Mutating a nanobody against 2'-5' RNA ligase from Algoriphagus

Target, a 2'-5' RNA ligase from Algoriphagus: MKNMQKYFLAILPPQEFLEKVEELKLHLREKFNVKYALKSPAHVTVKMPFSYDEHKEEKLASMLQDFCSNKSTFGMRVKGVDTFGKRVIFLDIKAEQDLYTFQSDLKKFLKTQVHLPDELSDRNYHPHMTVAFKDLKRQIFEAVFQEVKEAKLESEFQVSELTLLKRLDGKWSPHMNFLLKN

Starting nanobody binder, numbered sequentially along its chain: EVQLVESGGGLVQAGDSLRLSCTASGRTSGLYPVAWFRQAPGKEREFVSVIWLSVLIGDYADSVRGRFSISADSAKNTVYLQMNSLKPEDTAVYYCAVQPPSRRRDVYLASGYDHWGQGTQVTVSS

A model of the two together, with the target as the first chain:
């Protein structure tokens, strides 16, 4: 009997920066009641959510570790604040070719070896670290945007692992990590 | 180069629904964002709706909010505009448009878009 659960794949920043972003998101909840971004930790998505049979989770993990073992670590820089219109506020990723190559290789691997289809967002990839979205109302947009800009969050780090997140009780939690090589 | 083809327009009565489609061909990766604009006779193109394919989140002009919804189908490489509770003032040629990822411009203005479809006529009689 299949037990379909929901997962996605992401890069999480180092713990120190992750905590700073979470602190900002908590501040936005307290000041503006903007809280949907709190349903996941700070992250940069590399594979959009998909359903998968939980009974096959160990095989998926093995395949993901094999993929990651052939991938070199690479740098990532979080700097600046940008938006998608007046609907999403995010920390900008100063993405280098290495991130786009990693995402492209992962997408191909998942499609051909794991049989997970490309979602439109996977095919129209724009790396970002969301801090406000679904409950961001038009009348507070500018105030929230200024608050996020004033936090001046910035980080530069090496990406050394891929994280599989799992949906439990309406929230996304880190579930497994896969180490990159070098 | 991307090519956009709109379809689904027609003549309908006030209160009816229509679903418009915008199908992309050619270079289809990096279509971001995708928007619908409309142009009534003698008027400028006005913003109707937008979807950011990177996050699949949409937004709407106030005149259509609550009546129109924008969505996308990954398998068909198509963006849809579902138009409910149509009114005579919705009569226009509807265009889909895309903004290339390397140029971030105002998504709510027609001047922010580089590539346009040929349009599909929607006529709503009272």
């Amino acid at each position: 009997m299949k037990n379909m659960q929901k997962y996605f794949l992401a890069i999480l920043p180092p713990q120190e920066f992750l905590e700073k972003v979470e602190e900002l998101k908590l501040h936005l909840r307290e000041k503006f009641n903007v809280k949907y971004a709190l349903k996941s930790p700070a992250h940069v998505t590399v594979k959009m959510p998909f359903s998968y049979d939980e009974h096959k989770e160990e095989k998926l993990a093995s395949m993901l570790q094999d993929f990651c073992s052939n991938k070199s670590t690479f740098g990532m820089r979080v700097k600046g604040v940008d938006t998608f219109g007046k609907r999403v506020i995010f920390l900008d990723i100063k993405a280098e070719q290495d991130l786009y190559t990693f995402q492209s290789d992962l997408k191909k691997f998942l499609k051909t070896q794991v049989h997970l289809p490309d979602e439109l967002s996977d095919r129209n990839y724009h790396p970002h670290m969301t801090v406000a979205f679904k409950d961001l109302k038009r009348q507070i947009f500018e105030a929230v945007f200024q608050e996020v800009k004033e936090a001046k969050l910035e980080s530069e780090f090496q990406v050394s692992e891929l994280t599989l997140l799992k949906r439990l009780d309406g929230k996304w939690s880190p579930h497994m990590n896969f180490l990159l090589k070098n | 180069e991307v090519q956009l083809v709109e379809s689904g327009g027609g003549l309908v009565q006030a209160g009816d629904s229509l679903r418009l489609s915008c199908t992309a061909s050619g270079r289809t990766s990096g279509l971001y964002p995708v928007a619908w604009f409309r142009q009534a006779p003698g008027k400028e193109r006005e913003f109707v709706s937008v979807i950011w394919l990177s996050v699949l989140i949409g937004d709407y002009a106030d005149s259509v909010r609550g009546r129109f919804s924008i969505s996308a189908d990954s398998a068909k490489n198509t963006v849809y505009l579902q138009m409910n509770s149509l009114k005579p003032e919705d009569t226009a040629v509807y265009y889909c448009a895309v903004q290339p990822p390397s140029r971030r411009r105002d998504v709510y203005l027609a001047s922010g878009y580089d590539h346009w479809g040929q349009g599909t006529q929607v006529t709503v009689s009272s």

All structures and binding effects described here are computed predictions, and none has been measured.

Trial 1. Is the variant with Y to W at position 32, in CDR1, predicted to bind worse than the starting design?

Result: No, they're comparable, and the starting design remains the running best. Y32 packs against target F84 and H126. The larger W keeps H126, trades F84 for target N124 and Y125, and hydrogen-bonds to the N124 backbone. The gains and the loss may cancel.

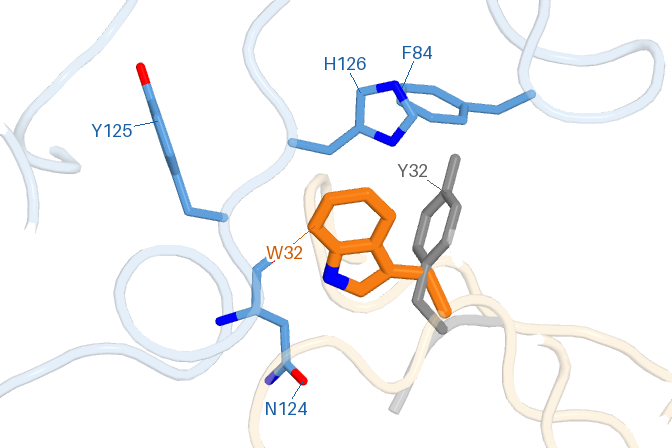
Y to W at position 32 near target F84, N124, Y125 and H126, with the old side chain gray, the new one orange and target residues blue. These views use one predicted model apiece and draw its polar contacts as dashes; the description keeps to bonds found in a majority of the models.

Trial 2. Would L to S at position 56, in CDR2, tighten or loosen the predicted grip on the target?

Result: Loosen it, so the mutation is dropped. L56 rests against L120 on a target helix, whereas the small, polar S only grazes target S121. Binder Y108 gains contact with target K86, but that apparently cannot replace the hydrophobic pairing of leucines.

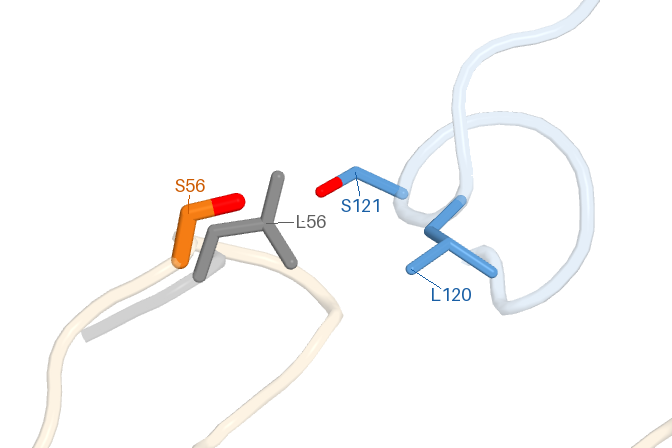
L to S at position 56, with target L120 and S121.

Trial 3. Is the variant with V to Y at position 55, in CDR2, worth pursuing for binding?

Result: No, it is predicted to bind far worse and is discarded. V55 packs against target F84. Y keeps that contact, reaches target V88, H128, T130 and F133, and hydrogen-bonds to S121, H128 and T130. These added contacts don't explain the loss, though fitting in a bulky ring may strain the interface.

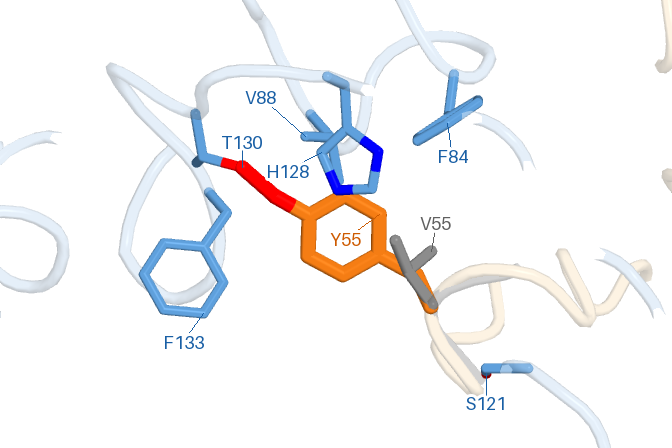
V to Y at position 55, with target F84, V88, S121, H128, T130 and F133.

Trial 4. Is the variant with V to M at position 34, in CDR1, and S to A at position 54, in CDR2, predicted to bind worse than the running best?

Result: No, it's better, and it becomes the running best with both mutations. Neither V nor M at position 34 steadily touches the target. Position 54 hydrogen-bonds to target S121 through its backbone, so the bond survives removal of the serine hydroxyl. The contacts don't explain the gain, and neither mutation can be credited alone.

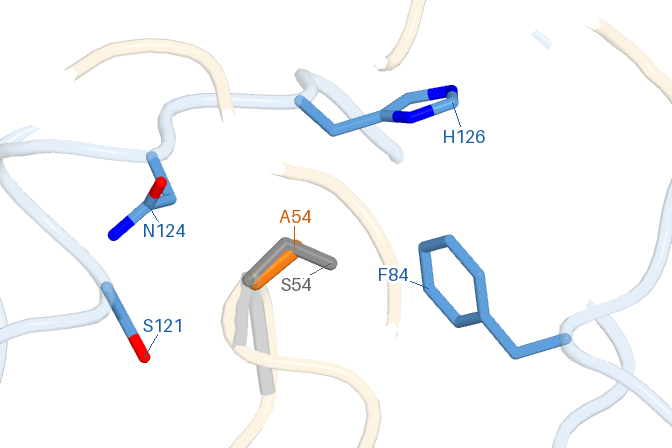
S to A at position 54, with target F84, S121, N124 and H126.

Trial 5. Would Y to D at position 32 tighten or loosen the predicted grip?

Result: Neither, likely, and Y stays. The short, acidic D gives up packing on target F84 and H126 and only brushes N124. Binder G30 and R65 lose contacts with target R123 and R138, respectively, while binder Y108 gains target K86. The aromatic ring at position 32 seems dispensable.

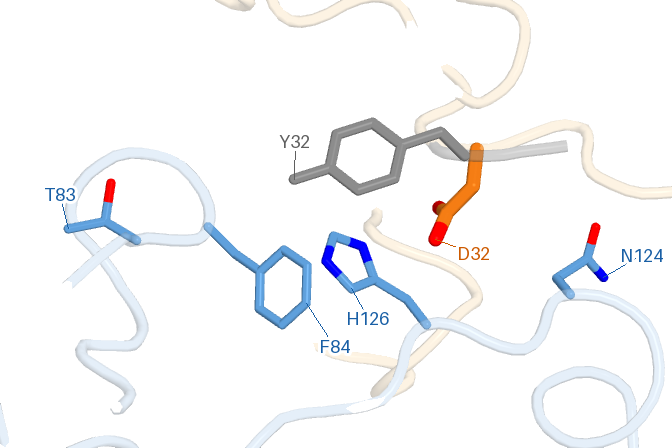
Y to D at position 32, with target T83, F84, N124 and H126.

Trial 6. Is the variant with L to I at position 31, in CDR1, worth pursuing for binding?

Result: Yes, it is predicted to bind better and becomes the running best. Both residues hydrogen-bond to target N124 through their backbone, and neighboring binder G30 actually loses its hydrogen bonds to target R123 and N124. Isoleucine branches closer to the backbone and might influence the loop's shape, but the contacts leave the gain unexplained.

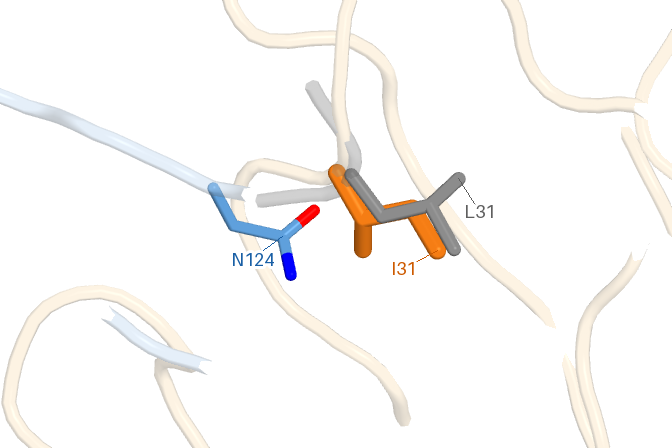
L to I at position 31, with target N124.

Trial 7. Is the variant with P to L at position 101, in CDR3, predicted to bind worse than the running best?

Result: No, it's better, and it takes over as the running best. P101 has no steady target contact, while L packs against target H126, which binder Y32 now releases. Binder A54 also gains target F84, and binder G30 regains its bond to target N124. Leucine plausibly offers the histidine ring a well-fitting nonpolar surface.

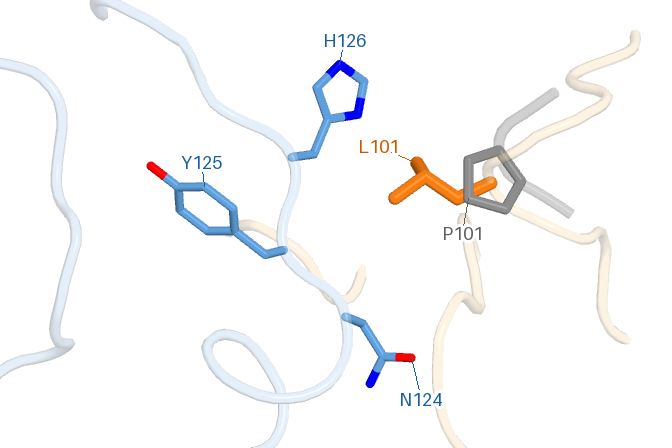
P to L at position 101, with target N124, Y125 and H126.

Trial 8. Would I to N at position 31, together with Y to T at position 108 in CDR3, tighten or loosen the predicted grip?

Result: Loosen it greatly, and both are dropped. In the running best, the I31 backbone bonds to target N124, and Y108 lies against target G85 and hydrogen-bonds to the K86 backbone. The variant cannot be placed reliably on the target, so its contacts are unknown. Either mutation, or both, could be responsible.

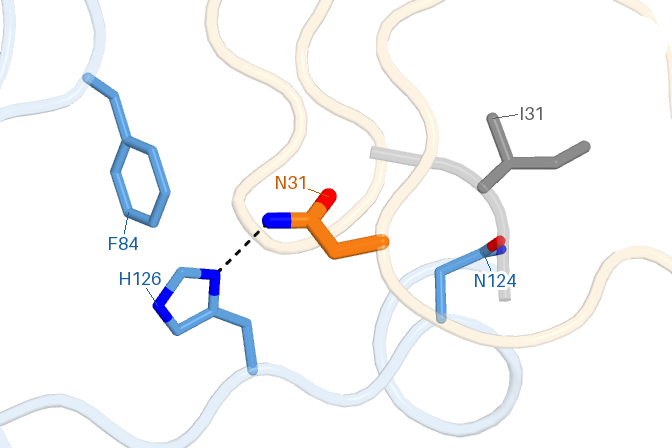
I to N at position 31, with target F84, N124 and H126.

Trial 9. Is the variant with A to Y at position 54 worth pursuing for binding?

Result: No, its predicted binding is far worse, so A stays. Like A54, Y packs against target F84 and H126 and bonds to S121 through its backbone, and it adds packing on S121. However, binder L53, L56 and R104 lose their packing on target N124, L120 and H126, respectively. The large ring probably displaces its neighbors from a tight site.

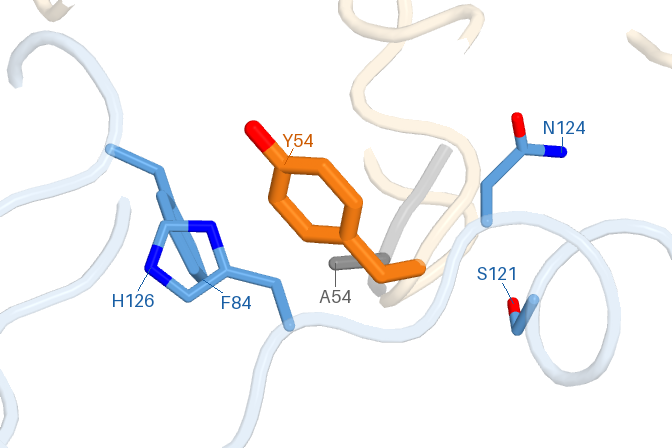
A to Y at position 54, with target F84, S121, N124 and H126.

Trial 10. Is the variant with G to A at position 58, in CDR2, predicted to bind worse than the running best?

Result: Yes, far worse, and G stays. The backbone hydrogen bond to target R87 persists, but binder A54 loses target F84 and H126, and framework residue S74 stops packing on target E119. Glycine permits backbone shapes that other residues resist, so replacing it may shift how CDR2 sits.

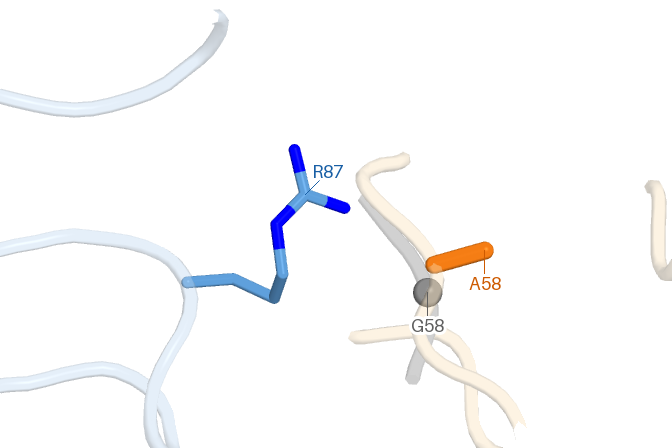
G to A at position 58, with target R87.

Trial 11. Would G to H at position 30, in CDR1, tighten or loosen the predicted grip?

Result: Neither, likely, and the running best stands. G and H make the same backbone hydrogen bonds to target R123 and N124. The histidine ring adds no contact, suggesting that this position works through its main chain.

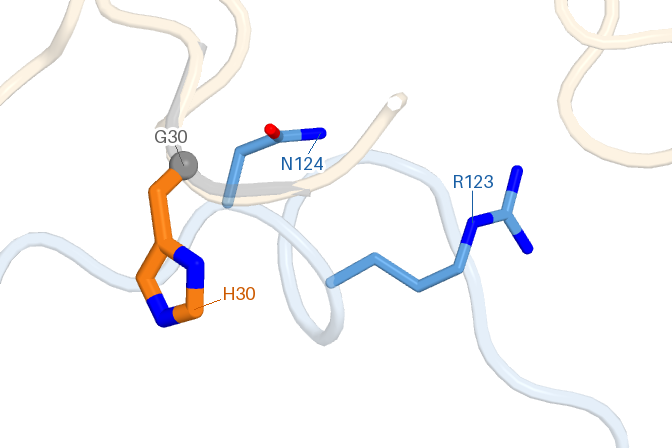
G to H at position 30, with target R123 and N124.

Trial 12. Is the variant with Y to L at position 32 and L to Y at position 101 worth pursuing for binding?

Result: No, it is predicted to bind far worse, and neither mutation is kept. Position 32 retains target F84 and adds H126, while position 101 still packs against H126. Binder A54 loses target F84, and binder R104 loses target H126. Crowding around that histidine is possible, but the two effects cannot be separated.

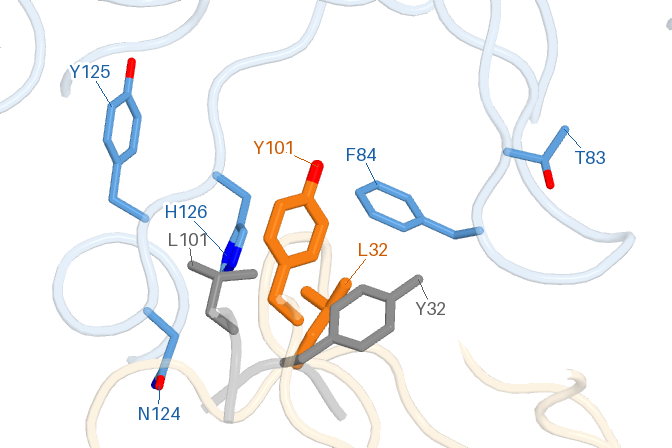
L to Y at position 101 and Y to L at position 32, with target T83, F84, N124, Y125 and H126.

Trial 13. Is the variant with L to G at position 56 predicted to bind worse than the running best?

Result: Yes, far worse, so L stays. With no side chain, G loses target L120 and scarcely reaches S121. Binder A54 loses target F84, and binder R104 trades packing on target H126 for a bond to the T83 backbone. As with serine, the missing hydrophobic contact is a likely cause.

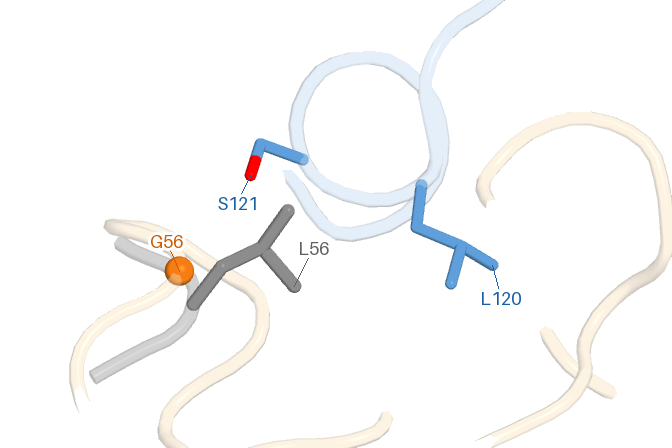
L to G at position 56, with target L120 and S121.

Trial 14. Would L to K at position 53, in CDR2, tighten or loosen the predicted grip?

Result: Loosen it greatly, and the mutation is dropped. K preserves leucine's packing on target L120 and N124 and its backbone bond to S121. Yet binder I31, W52 and A54 lose contacts with target N124, R87 and F84, respectively, although binder Y108 gains target K86. A charge beside the nonpolar L120 may unsettle the surrounding interface.

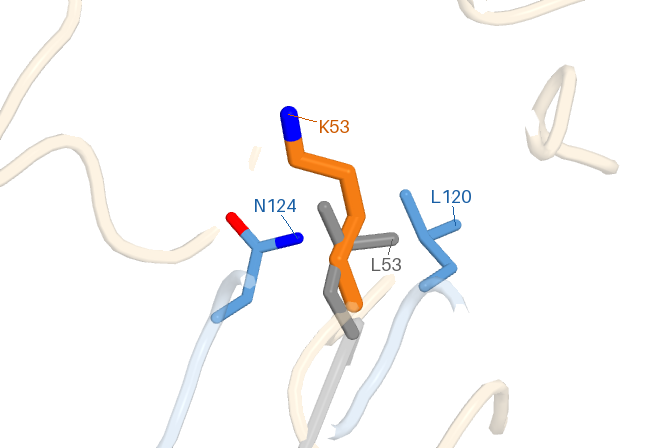
L to K at position 53, with target L120 and N124.

Trial 15. Is the variant with L to D at position 53 worth pursuing for binding?

Result: No, it is predicted to bind far worse, and L stays. D keeps target L120 but loses N124 and the bond to S121. Binder Y32, A54 and V55 lose target F84, H126 and H128, respectively, while binder I57 gains target K134. Since both charges fare badly, this site appears to prefer a nonpolar side chain.

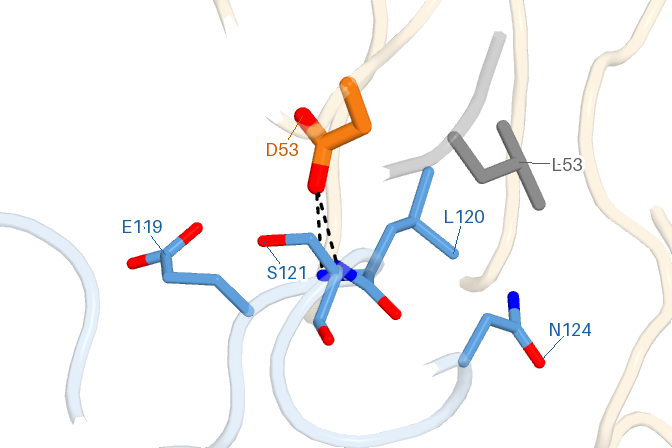
L to D at position 53, with target E119, L120, S121 and N124.

Trial 16. Is the variant with L to I at position 56 and G to Q at position 58 predicted to bind worse than the running best?

Result: Yes, worse, and both are dropped. I still packs against target L120, and Q keeps the backbone bond to target R87. Binder A54 loses target H126, and binder S74 loses its packing on target E119 and its bond to the L120 backbone. Neither mutation is isolated, but this pair costs less than alanine at position 58, so side-chain size alone seems a poor explanation there.

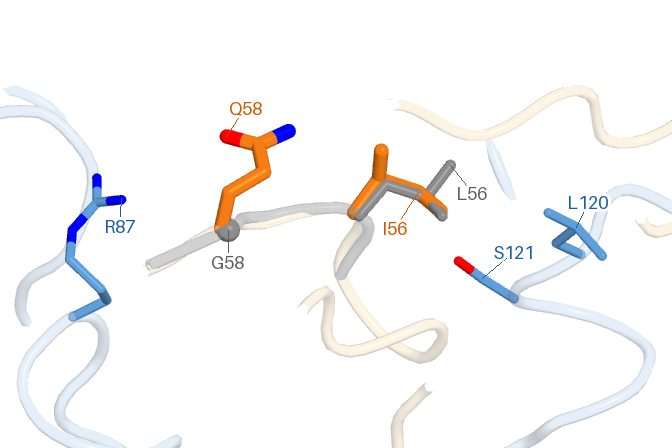
L to I at position 56 and G to Q at position 58, with target R87, L120 and S121.

Trial 17. Would I to L at position 31 and Y to L at position 108 together tighten or loosen the predicted grip?

Result: Neither, likely, and the running best is unchanged. Position 31 keeps its backbone bond to target N124. L108 gives up tyrosine's contacts with target G85 and K86, and binder W52 loses target R87. Those contacts seem dispensable here. Undoing the earlier mutation at position 31 shows no net cost, though the accompanying change could mask one.

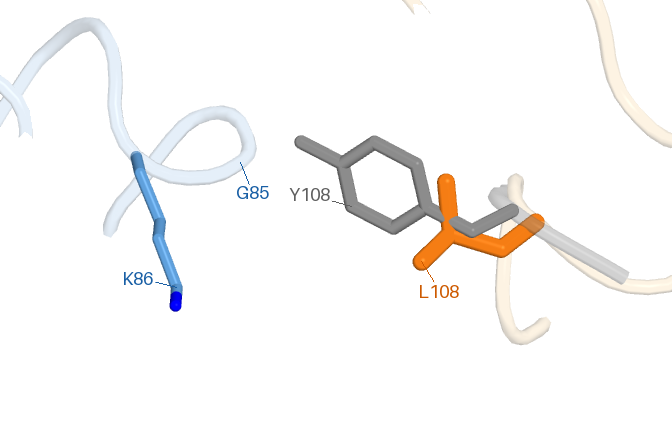
Y to L at position 108, with target G85 and K86.

Trial 18. Is the variant with I to L at position 31 and Y to R at position 32 worth pursuing for binding?

Result: No, it is predicted to bind worse and is discarded. Position 31 again keeps its bond to target N124, but R32 loses target F84 and only skims T83. Binder A54 and R104 lose target H126, while binder S29 gains target R123. Aspartate also lost F84 without penalty, so that loss is unlikely to be the whole reason, and either mutation may contribute.

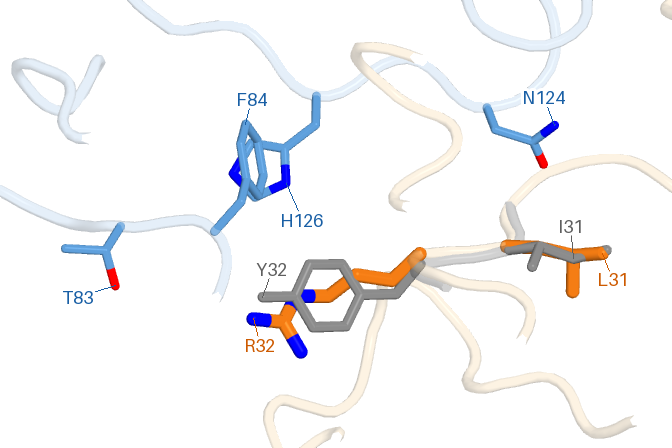
Y to R at position 32 and I to L at position 31, with target T83, F84, N124 and H126.

The overall best design comes from trial 7. It carries L to I at position 31, V to M at position 34, S to A at position 54 and P to L at position 101. It is predicted to bind far better than the starting design, with a confidently modelled interface.

Final sequence: EVQLVESGGGLVQAGDSLRLSCTASGRTSGIYPMAWFRQAPGKEREFVSVIWLAVLIGDYADSVRGRFSISADSAKNTVYLQMNSLKPEDTAVYYCAVQPLSRRRDVYLASGYDHWGQGTQVTVSS

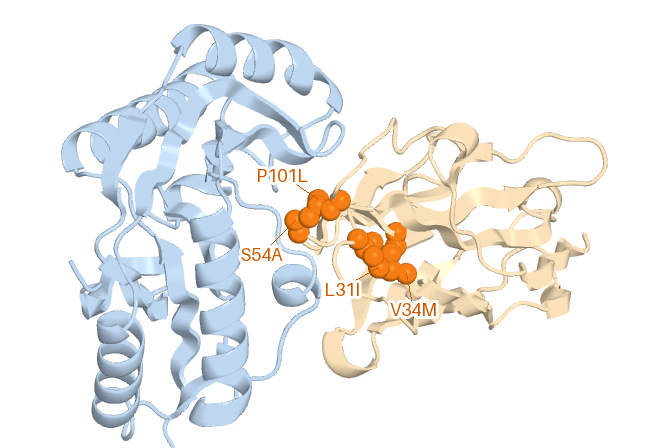
The final complex, with the target pale blue, the binder pale orange and side chains that differ from the start as orange spheres.

For this target, the predictions favor an interface centered on a compact, largely nonpolar CDR2. Binder L53 and L56 cover target L120, while a small A54 and a modest V55 fit against target F84, reaching H126 and H128, respectively. Glycine is preferred at position 58, whose backbone bonds to target R87. In CDR3, leucine at position 101 is favored over proline, with leucine packing against target H126.

CDR1 holds target R123 and N124 through its backbone. Isoleucine is favored at position 31, histidine is tolerated at 30, and tryptophan or aspartate at 32. Binder W52 and I57 add packing around target R87, framework S74 and N77 bond to target R123, and binder D59 and R104 form salt bridges with target R138 and D82, respectively, but none of these binder positions is tested by mutation.

The predictions argue against either charge at position 53, tyrosine at 54 or 55, serine or glycine at 56, and alanine at 58. They favor side chains that fit without displacing their neighbors over those that merely touch more of the target.